# Reading the surface of ribosomal protein bS6, swap by swap

The surface our binder covers is a stretch of β-sheet, together with its neighbouring loops and part of a helix. It mixes hydrophobic and aromatic side chains with charged ones, and it belongs to bS6, a protein of the bacterial small ribosomal subunit. Every structure here is predicted, and every verdict on binding is drawn from those models without any measurement.

Target sequence: MARKVAVKKAKIEEQELRDYELVVILNPDIAEDDLEATLGKINQFIGDKGGTIDSVEQWGKRKLAYPLKHFTEGSYVLVRFKLGAKLTGELEANLRISEAVLRHLLVKLSD

Starting minibinder, 65 residues: QESEEEYNFYLLFAAGYNGIISRKDLRKMFEAFKAGNFEELKKEAEKKFTEEEVEQLMEIFKKYQ

Co-folded model of the target and the binder:
Amino acid sequence: MARKVAVKKAKIEEQELRDYELVVILNPDIAEDDLEATLGKINQFIGDKGGTIDSVEQWGKRKLAYPLKHFTEGSYVLVRFKLGAKLTGELEANLRISEAVLRHLLVKLSD
Amino acid sequence: QESEEEYNFYLLFAAGYNGIISRKDLRKMFEAFKAGNFEELKKEAEKKFTEEEVEQLMEIFKKYQ
């Protein structure tokens, strides 16, 4: 007889993926290695949780519409990805504690 | 895809709200902001955020229009 734990686990792991867009402003003064490490952690989190990265666009340094922590510029990155809706809170929490991330906005692309 | 102007609004929005939002709701606010229709902008924000969050957002939007 199949174990109830195995059936329950399979059901949980089949969460419906939703489309998201993440706008991230990174500290413009960090080294390129630190920028790539930060993006790598974001992408790894998404992948480890069963999501898929659709695109990563680095827009480079841009003037901010609003100064952040005395910065007038920031390094813009746009990540388009798929992830289970229940996991977006954990992603958001990880972004809040990242020292390299000045701002983040997680945009749900579907209802 | 969002325009550079739309992304700049997202960043301004993020000064008052740092978290998760639907693109539909964000676009409604962006269009109101772009039109200078702060009455409509406030109405859209009130649908989703607390009174305190709305006050903070509106202060920022009026300051940086």
């Amino acid at each position: 007889m199949a174990r109830k734990v195995a059936v329950k686990k399979a059901k949980i792991e089949e969460q419906e993926l939703r489309d998201y867009e993440l706008v991230v402003i990174l500290n413009p003064d960090i080294a390129e290695d630190d920028l790539e490490a930060t993006l790598g952690k974001i992408n790894q989190f998404i992948g480890d949780k069963g999501g898929t990265i659709d695109s990563v666009e680095q827009w480079g340094k841009r003037k901010l519409a609003y100064p952040l922590k005395h910065f007038t510029e920031g390094s813009y990155v746009l990540v388009r990805f798929k992830l289970g809706a229940k996991l977006t809170g954990e992603l958001e929490a990880n972004l809040r504690i990242s020292e390299a991330v000045l701002r983040h906005l997680l945009v749900k692309l579907s209802d | 895809q969002e325009s550079e102007e739309e992304y700049n609004f997202y960043l301004l929005f993020a000064a008052g709200y740092n978290g998760i939002i639907s693109r539909k709701d964000l676009r409604k606010m962006f269009e109101a902001f772009k039109a200078g229709n702060f009455e409509e902008l406030k109405k859209e924000a009130e649908k989703k955020f607390t009174e305190e969050e709305v006050e903070q957002l509106m202060e920022i939007f009026k300051k940086y229009q």

Each step makes one or two swaps in the reference, meaning the best design so far, and is judged against it.

## 1. E2N and R23N

Binder E2 lies near the like charge of target E21. Binder R23, in helix 2, rests against target V107 and L109 and shares a backbone hydrogen bond with K108. What happens when both become asparagine?

Prediction: Computed binding goes down sharply, and the starting design remains the reference. The variant cannot be placed on the target with confidence, so we have no new contacts to read, and this step alone cannot divide the blame.

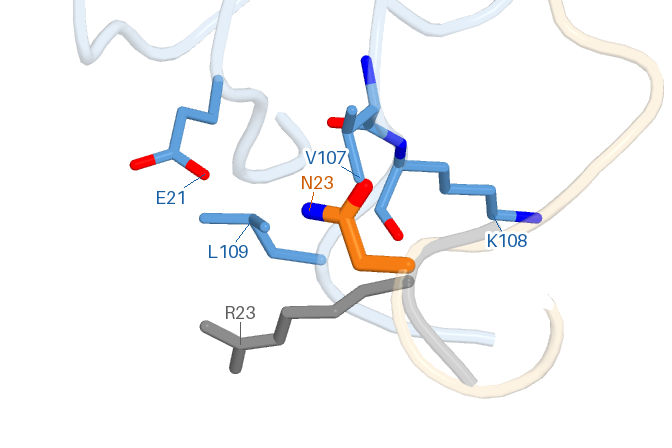
R23N laid onto the earlier pose near target E21, V107, K108 and L109, with the old side chain gray, the new one orange and target residues blue. The close-ups each come from a single predicted structure, whose polar contacts are dashed; the text follows the consensus of the predictions, so the two can differ.

## 2. E4R

In helix 1, binder E4 forms a salt bridge with target R62. What does reversing its charge do?

Prediction: The score hardly moves, and the reference stays. The arginine finds no lasting partner, while binder Y64 gains a hydrogen bond to the backbone of target A65. The salt bridge seems to be worth little, as is common when water competes for the charges.

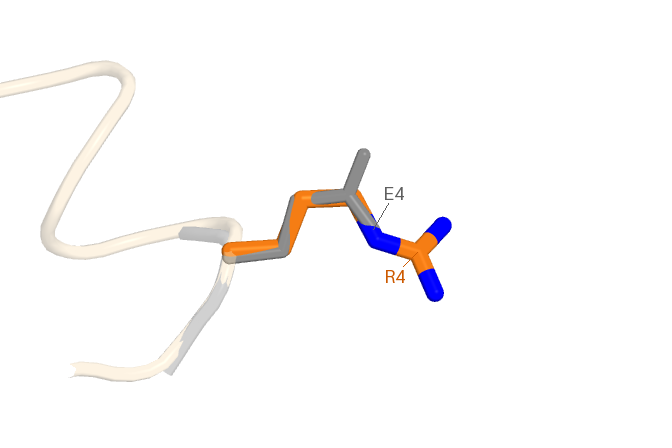
E4R, with the old binder laid onto the new pose and no target residue near enough to draw.

## 3. I21T

Binder I21 sits in a strand, pairing its backbone with target L106 and K108 while its side chain lies against L105. How does threonine, also branched but smaller and polar, compare?

Prediction: It is inferior by the score and is dropped. The backbone bonds survive, but the contact with target L105 goes, suggesting that this reference benefits from hydrophobic packing beside the paired strands.

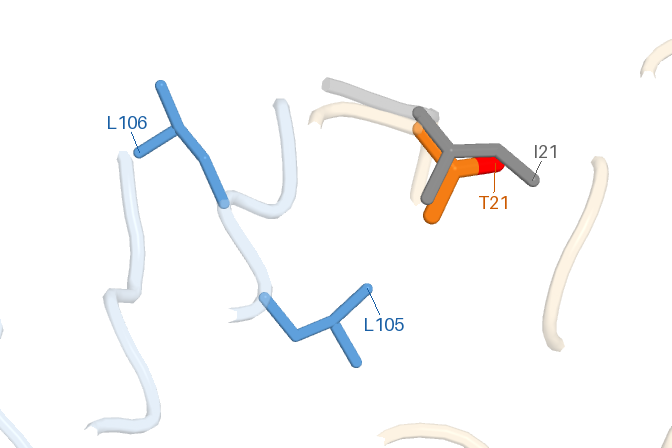
I21T beside target L105 and L106.

## 4. Q1N and E2L

Binder Q1 has no regular partner, and its neighbour E2 sits close to the negative charge of target E21. Does it matter if they become asparagine and leucine?

Prediction: Computed binding is essentially unchanged, so neither swap is kept. The leucine only grazes target E21, and binder Y7 stops packing against that residue. The like charges apparently cost little at this end of the chain.

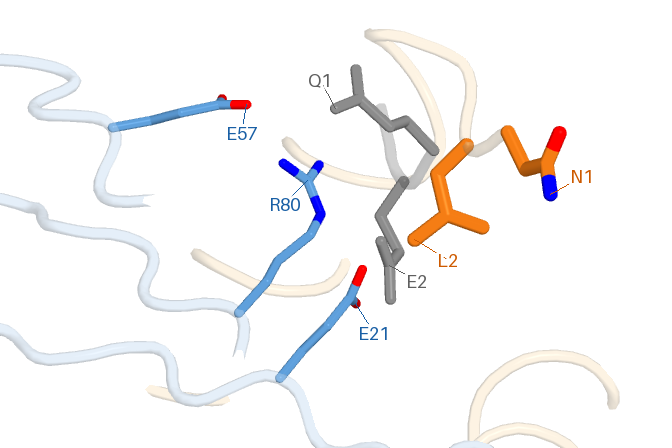
E2L and Q1N with target E21, E57 and R80.

## 5. G19K

Binder G19, in the strand, makes a main-chain hydrogen bond with target L106. What follows from giving it a lysine side chain?

Prediction: The variant is far inferior by the score and is discarded. The lysine merely brushes target E92, L105 and L106, and the main-chain bond is gone. Binder N18 also loses its backbone bond to target R96, although binder L12 gains contact with target A65. Probably the strands pair too closely here to admit a long side chain.

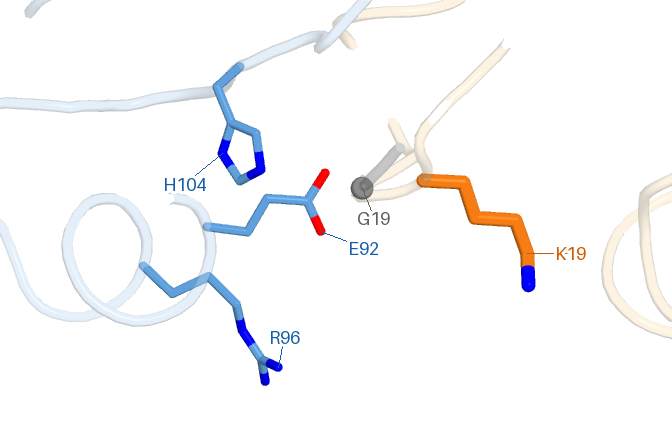
G19K near target E92, R96 and H104.

## 6. I20Y and Y64F

Binder I20 nestles against target T88, E92 and L106, while binder Y64, in helix 4, meets target Y66. What if the first gains a ring and the second loses its hydroxyl?

Prediction: Computed binding goes down, and the reference holds. The new tyrosine lies against target L106 and K108, and the phenylalanine against A65. Packing is lost between binder Y7 and target E21, and between binder N18 and target H104. Either swap, or the combination, could be responsible.

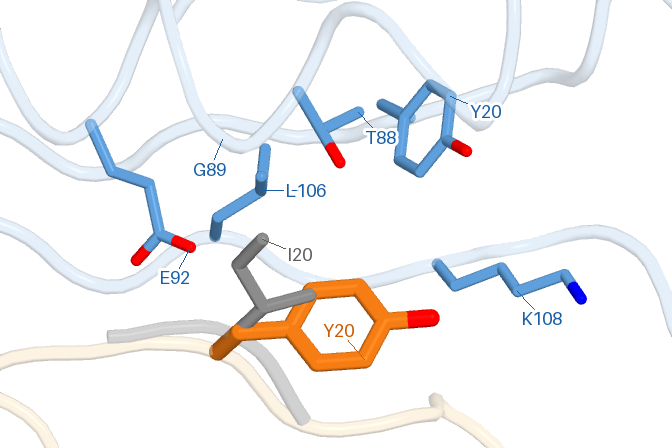
I20Y among target Y20, T88, G89, E92, L106 and K108.

## 7. I21L

Return to binder I21, with its side chain on target L105. Can leucine, with the same atoms branched differently, stand in?

Prediction: By the score, leucine is inferior, and isoleucine stays. Backbone pairing persists, but both this residue and binder F13 lose touch with target L105, while binder L11 gains target V23. In this reference, side-chain shape appears to matter as well as hydrophobicity.

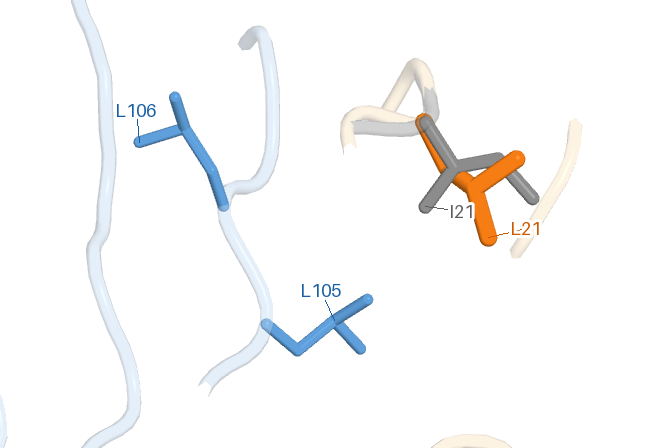
I21L beside target L105 and L106.

## 8. E4D

Binder E4 still forms its salt bridge with target R62. Suppose we keep the charge and shorten the side chain by one carbon: what changes?

Prediction: Computed binding stays about level, and the reference is unchanged. Aspartate makes no steady contact. Two different swaps have now removed this bridge without a clear penalty, which argues that it contributes little.

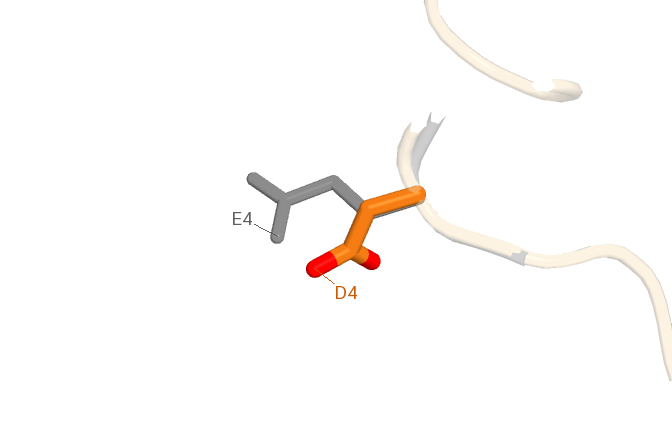
E4D, with the old binder laid onto the new pose and no target residue within drawing range.

## 9. R23F

Binder R23 lies across target V107 and L109, its backbone bonded to K108. How does phenylalanine fare beside those two hydrophobic residues?

Prediction: Computed binding goes down steeply, and the swap is rejected. No reliable pose emerges, so contacts cannot explain the loss. Still, this swap stands alone, which makes the loss of R23 a likely culprit in step 1 too. Perhaps the site suits a flexible stalk whose charged tip can reach water.

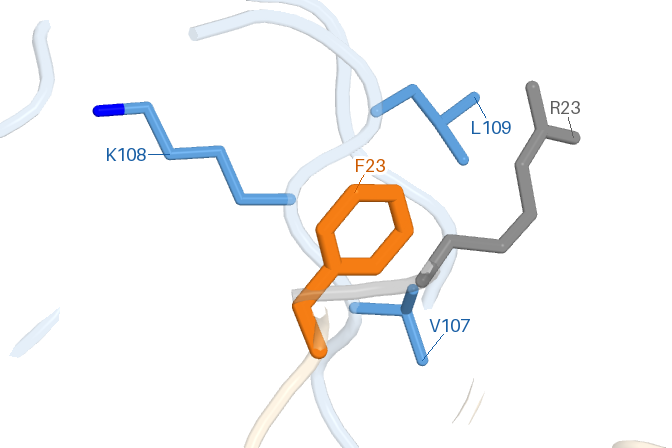
R23F with target V107, K108 and L109.

## 10. A15Q

Binder A15, in helix 1, touches target Y66 with only a methyl group for a side chain. What does a longer, polar glutamine do here?

Prediction: The variant is superior by the score and becomes the reference. Q15 packs against target L64 and hydrogen-bonds to Y76 and the backbone of A65, while its own backbone bonds to target R103. In helix 4, binder I60 and K63 also gain contacts with target A65. The amide probably helps by reaching polar groups that alanine cannot satisfy.

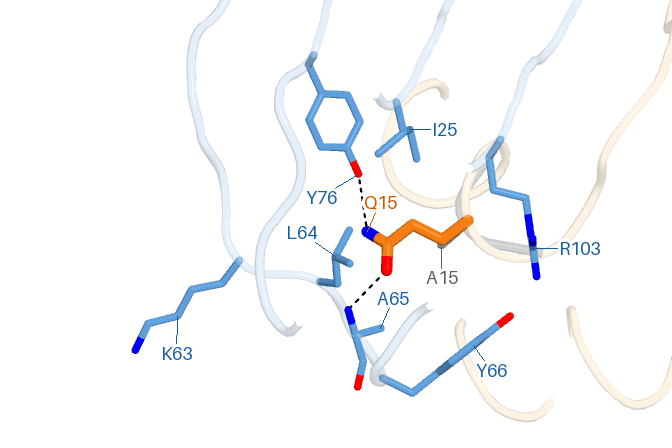
A15Q, with the old binder laid onto the new pose, among target residues including L64, A65, Y66, Y76 and R103.

## 11. Y7H

Binder Y7 hydrogen-bonds to target E21 and R80 and leans on E21 and L78. What comes of using histidine's smaller ring?

Prediction: The two designs score about alike, so tyrosine is retained. Histidine gives up both hydrogen bonds and settles against target W59 and L78. Ring packing may be enough at this position.

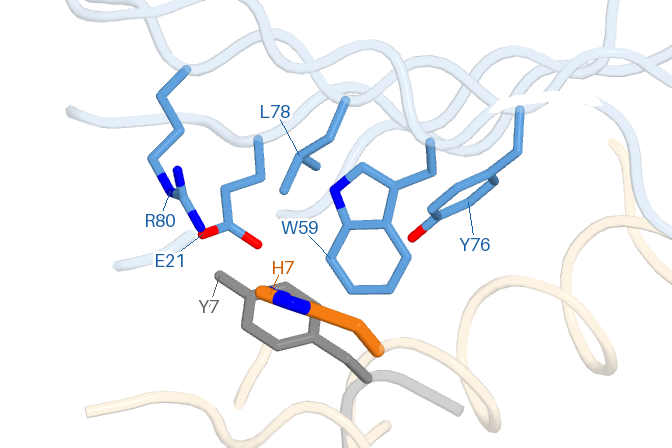
Y7H with target E21, W59, Y76, L78 and R80.

## 12. Y17M and Y64V

Binder Y17, in the loop before the strand, covers target L105, and binder Y64 now rests on target A65. What if both rings give way to nonaromatic side chains?

Prediction: The pair is inferior by the score and is left behind. Methionine only skims target R103 and H104, and valine has no stable contact. Binder A14 and I20 gain packing, but binder Y7 loses its packing on target E21, and binder N18 its bond to target R96. Lost ring contacts may explain the decline, though neither swap is tested alone.

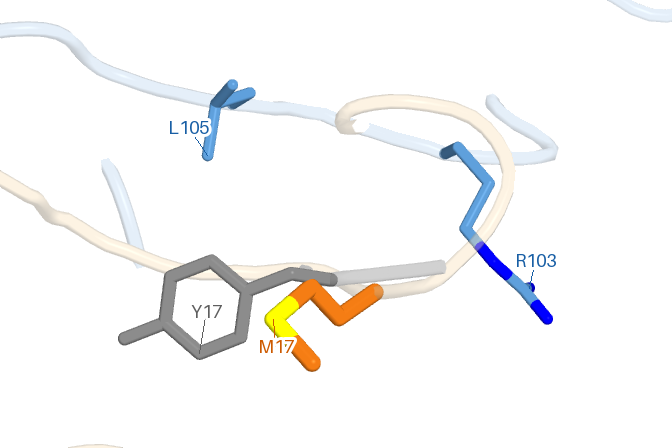
Y17M near target R103 and L105.

## 13. Q15A and N18P

Binder Q15 links target L64, A65, Y76 and R103. Binder N18 lies against target R103 and H104, hydrogen-bonding to the side chain and backbone of H104 and, through its own backbone, to R96. What happens with alanine and proline in their places?

Prediction: Computed binding goes down a long way, and the reference stands. Both new residues make only glancing contacts, and binder Y7 and Y17 lose interactions too. Alanine undoes the swap from step 10, and proline lacks both a side-chain amide and a backbone NH, so each plausibly contributes.

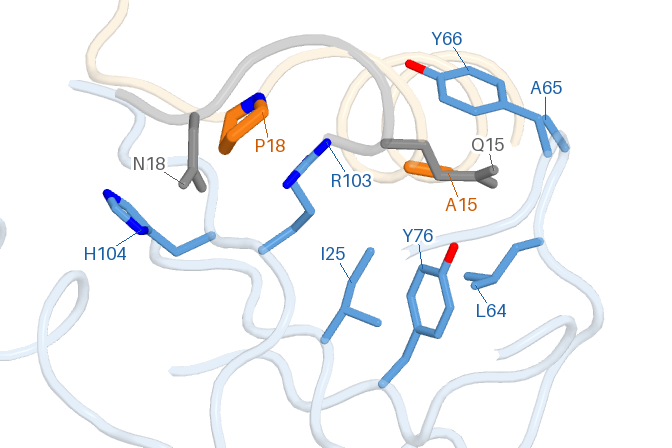
Q15A and N18P among target residues including L64, A65, Y66, Y76, R103 and H104.

## 14. I20Y and S22E

Along the strand, binder I20 contacts target E92 and L106, while binder S22 scarcely reaches target V107 and K108. How do tyrosine and glutamate do together?

Prediction: Computed binding goes up, and both swaps enter the reference. Tyrosine lies against target L106 and K108, and glutamate also meets K108, despite the like charge of target D111 nearby. Binder I21 gains target V107, while binder N18 loses its packing on target H104. Fuller coverage of the target's lysine may be the benefit. Since I20Y also belongs to the losing pair in step 6, we cannot credit it alone.

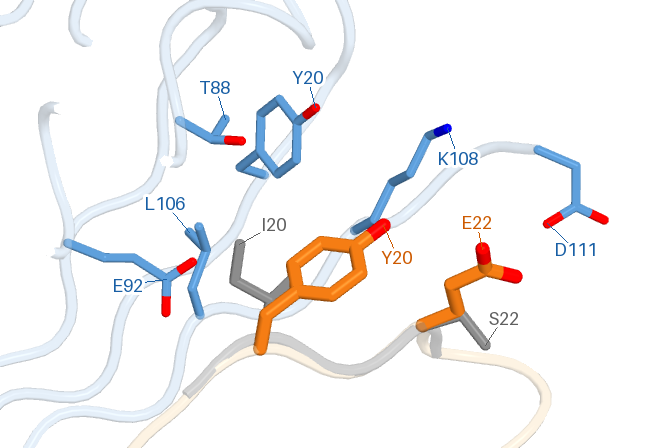
I20Y and S22E with target Y20, T88, E92, L106, K108 and D111.

## 15. L11M

Binder L11 now sits against target W59, R62 and Y76, with a hydrogen bond from its backbone to Y76. Does unbranched methionine make a difference?

Prediction: Methionine is superior by the score and is carried forward. Its partners are the same as leucine's, but binder Y10 and R23 each pick up contact with target V107, and binder E22 comes off target K108. The local contacts do not explain the gain; a more flexible side chain may let the whole binder settle differently.

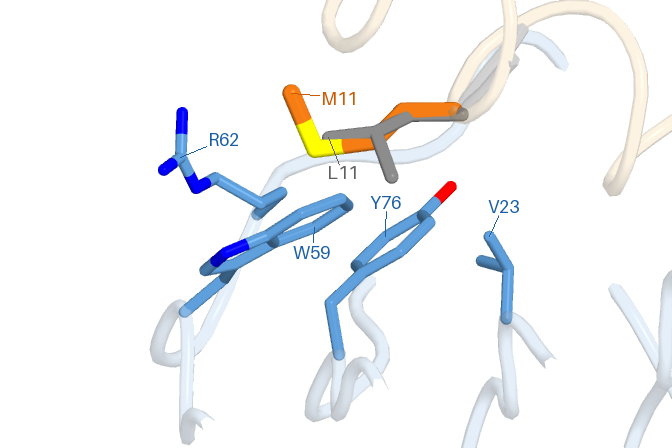
L11M with target V23, W59, R62 and Y76.

## 16. I21L

Binder I21 now touches both target L105 and V107, alongside its backbone pairing. How does leucine fare in this setting?

Prediction: The score is about even, and isoleucine remains. Leucine keeps the backbone bonds but loses both side-chain contacts, and binder Y20 loses a backbone bond to target E92. The same swap is costly in step 7, so the interface may now depend less on this side chain.

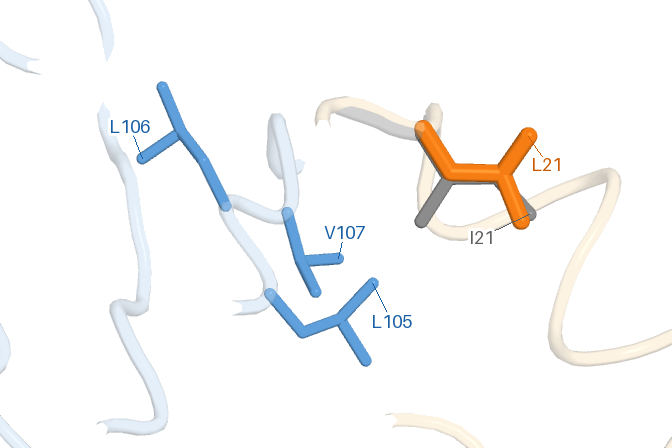
I21L beside target L105, L106 and V107.

## 17. A14L

Binder A14, in helix 1, touches target L105. What does a bulkier hydrophobic residue do in that space?

Prediction: Computed binding holds roughly steady, and the swap is not adopted. Leucine reaches target V23, V24, I25, R103, H104 and L105, and its backbone bonds to R103. Meanwhile binder N18 loses its bond to target R96. Gains and losses may cancel, so a wider footprint need not raise the score.

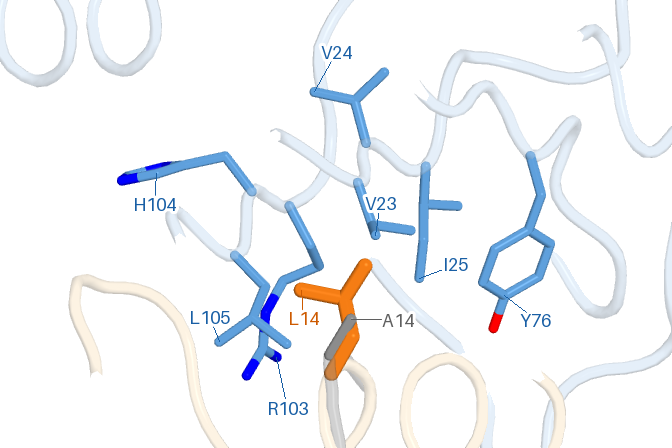
A14L among target V23, V24, I25, Y76, R103, H104 and L105.

## What does this target want from a binder?

The best design is the reference from step 15, carrying L11M, A15Q, I20Y and S22E. It is far superior to the start by the score, and its interface is predicted with confidence.

Final sequence: QESEEEYNFYMLFAQGYNGYIERKDLRKMFEAFKAGNFEELKKEAEKKFTEEEVEQLMEIFKKYQ

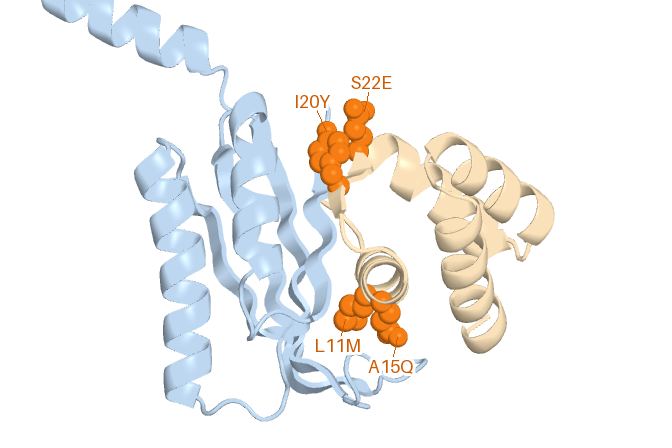
The final complex, with the target pale blue, the binder pale orange and the side chains that differ from the start as orange spheres.

The predictions favor a binder strand that pairs with the target backbone at H104, L106 and K108. On the binder, that goes with glycine at 19, arginine at 23 and preferably isoleucine at 21, although leucine is tolerated in the final setting. Tyrosine at 20 and glutamate at 22 are favored as a pair.

In helix 1, they favor glutamine at 15, bonding to target A65 and Y76, and flexible, hydrophobic methionine at 11, against target W59, R62 and Y76. Binder Y17, N18 and Y64 look worth keeping, though the evidence comes only from double swaps. Binder positions 1, 2, 4, 7 and 14 each accept at least one swap with little effect.

Above all, the predictions argue against lysine at binder position 19, against giving up the arginine at 23, and against stripping the hydrogen-bonding side chains from 15 and 18 together.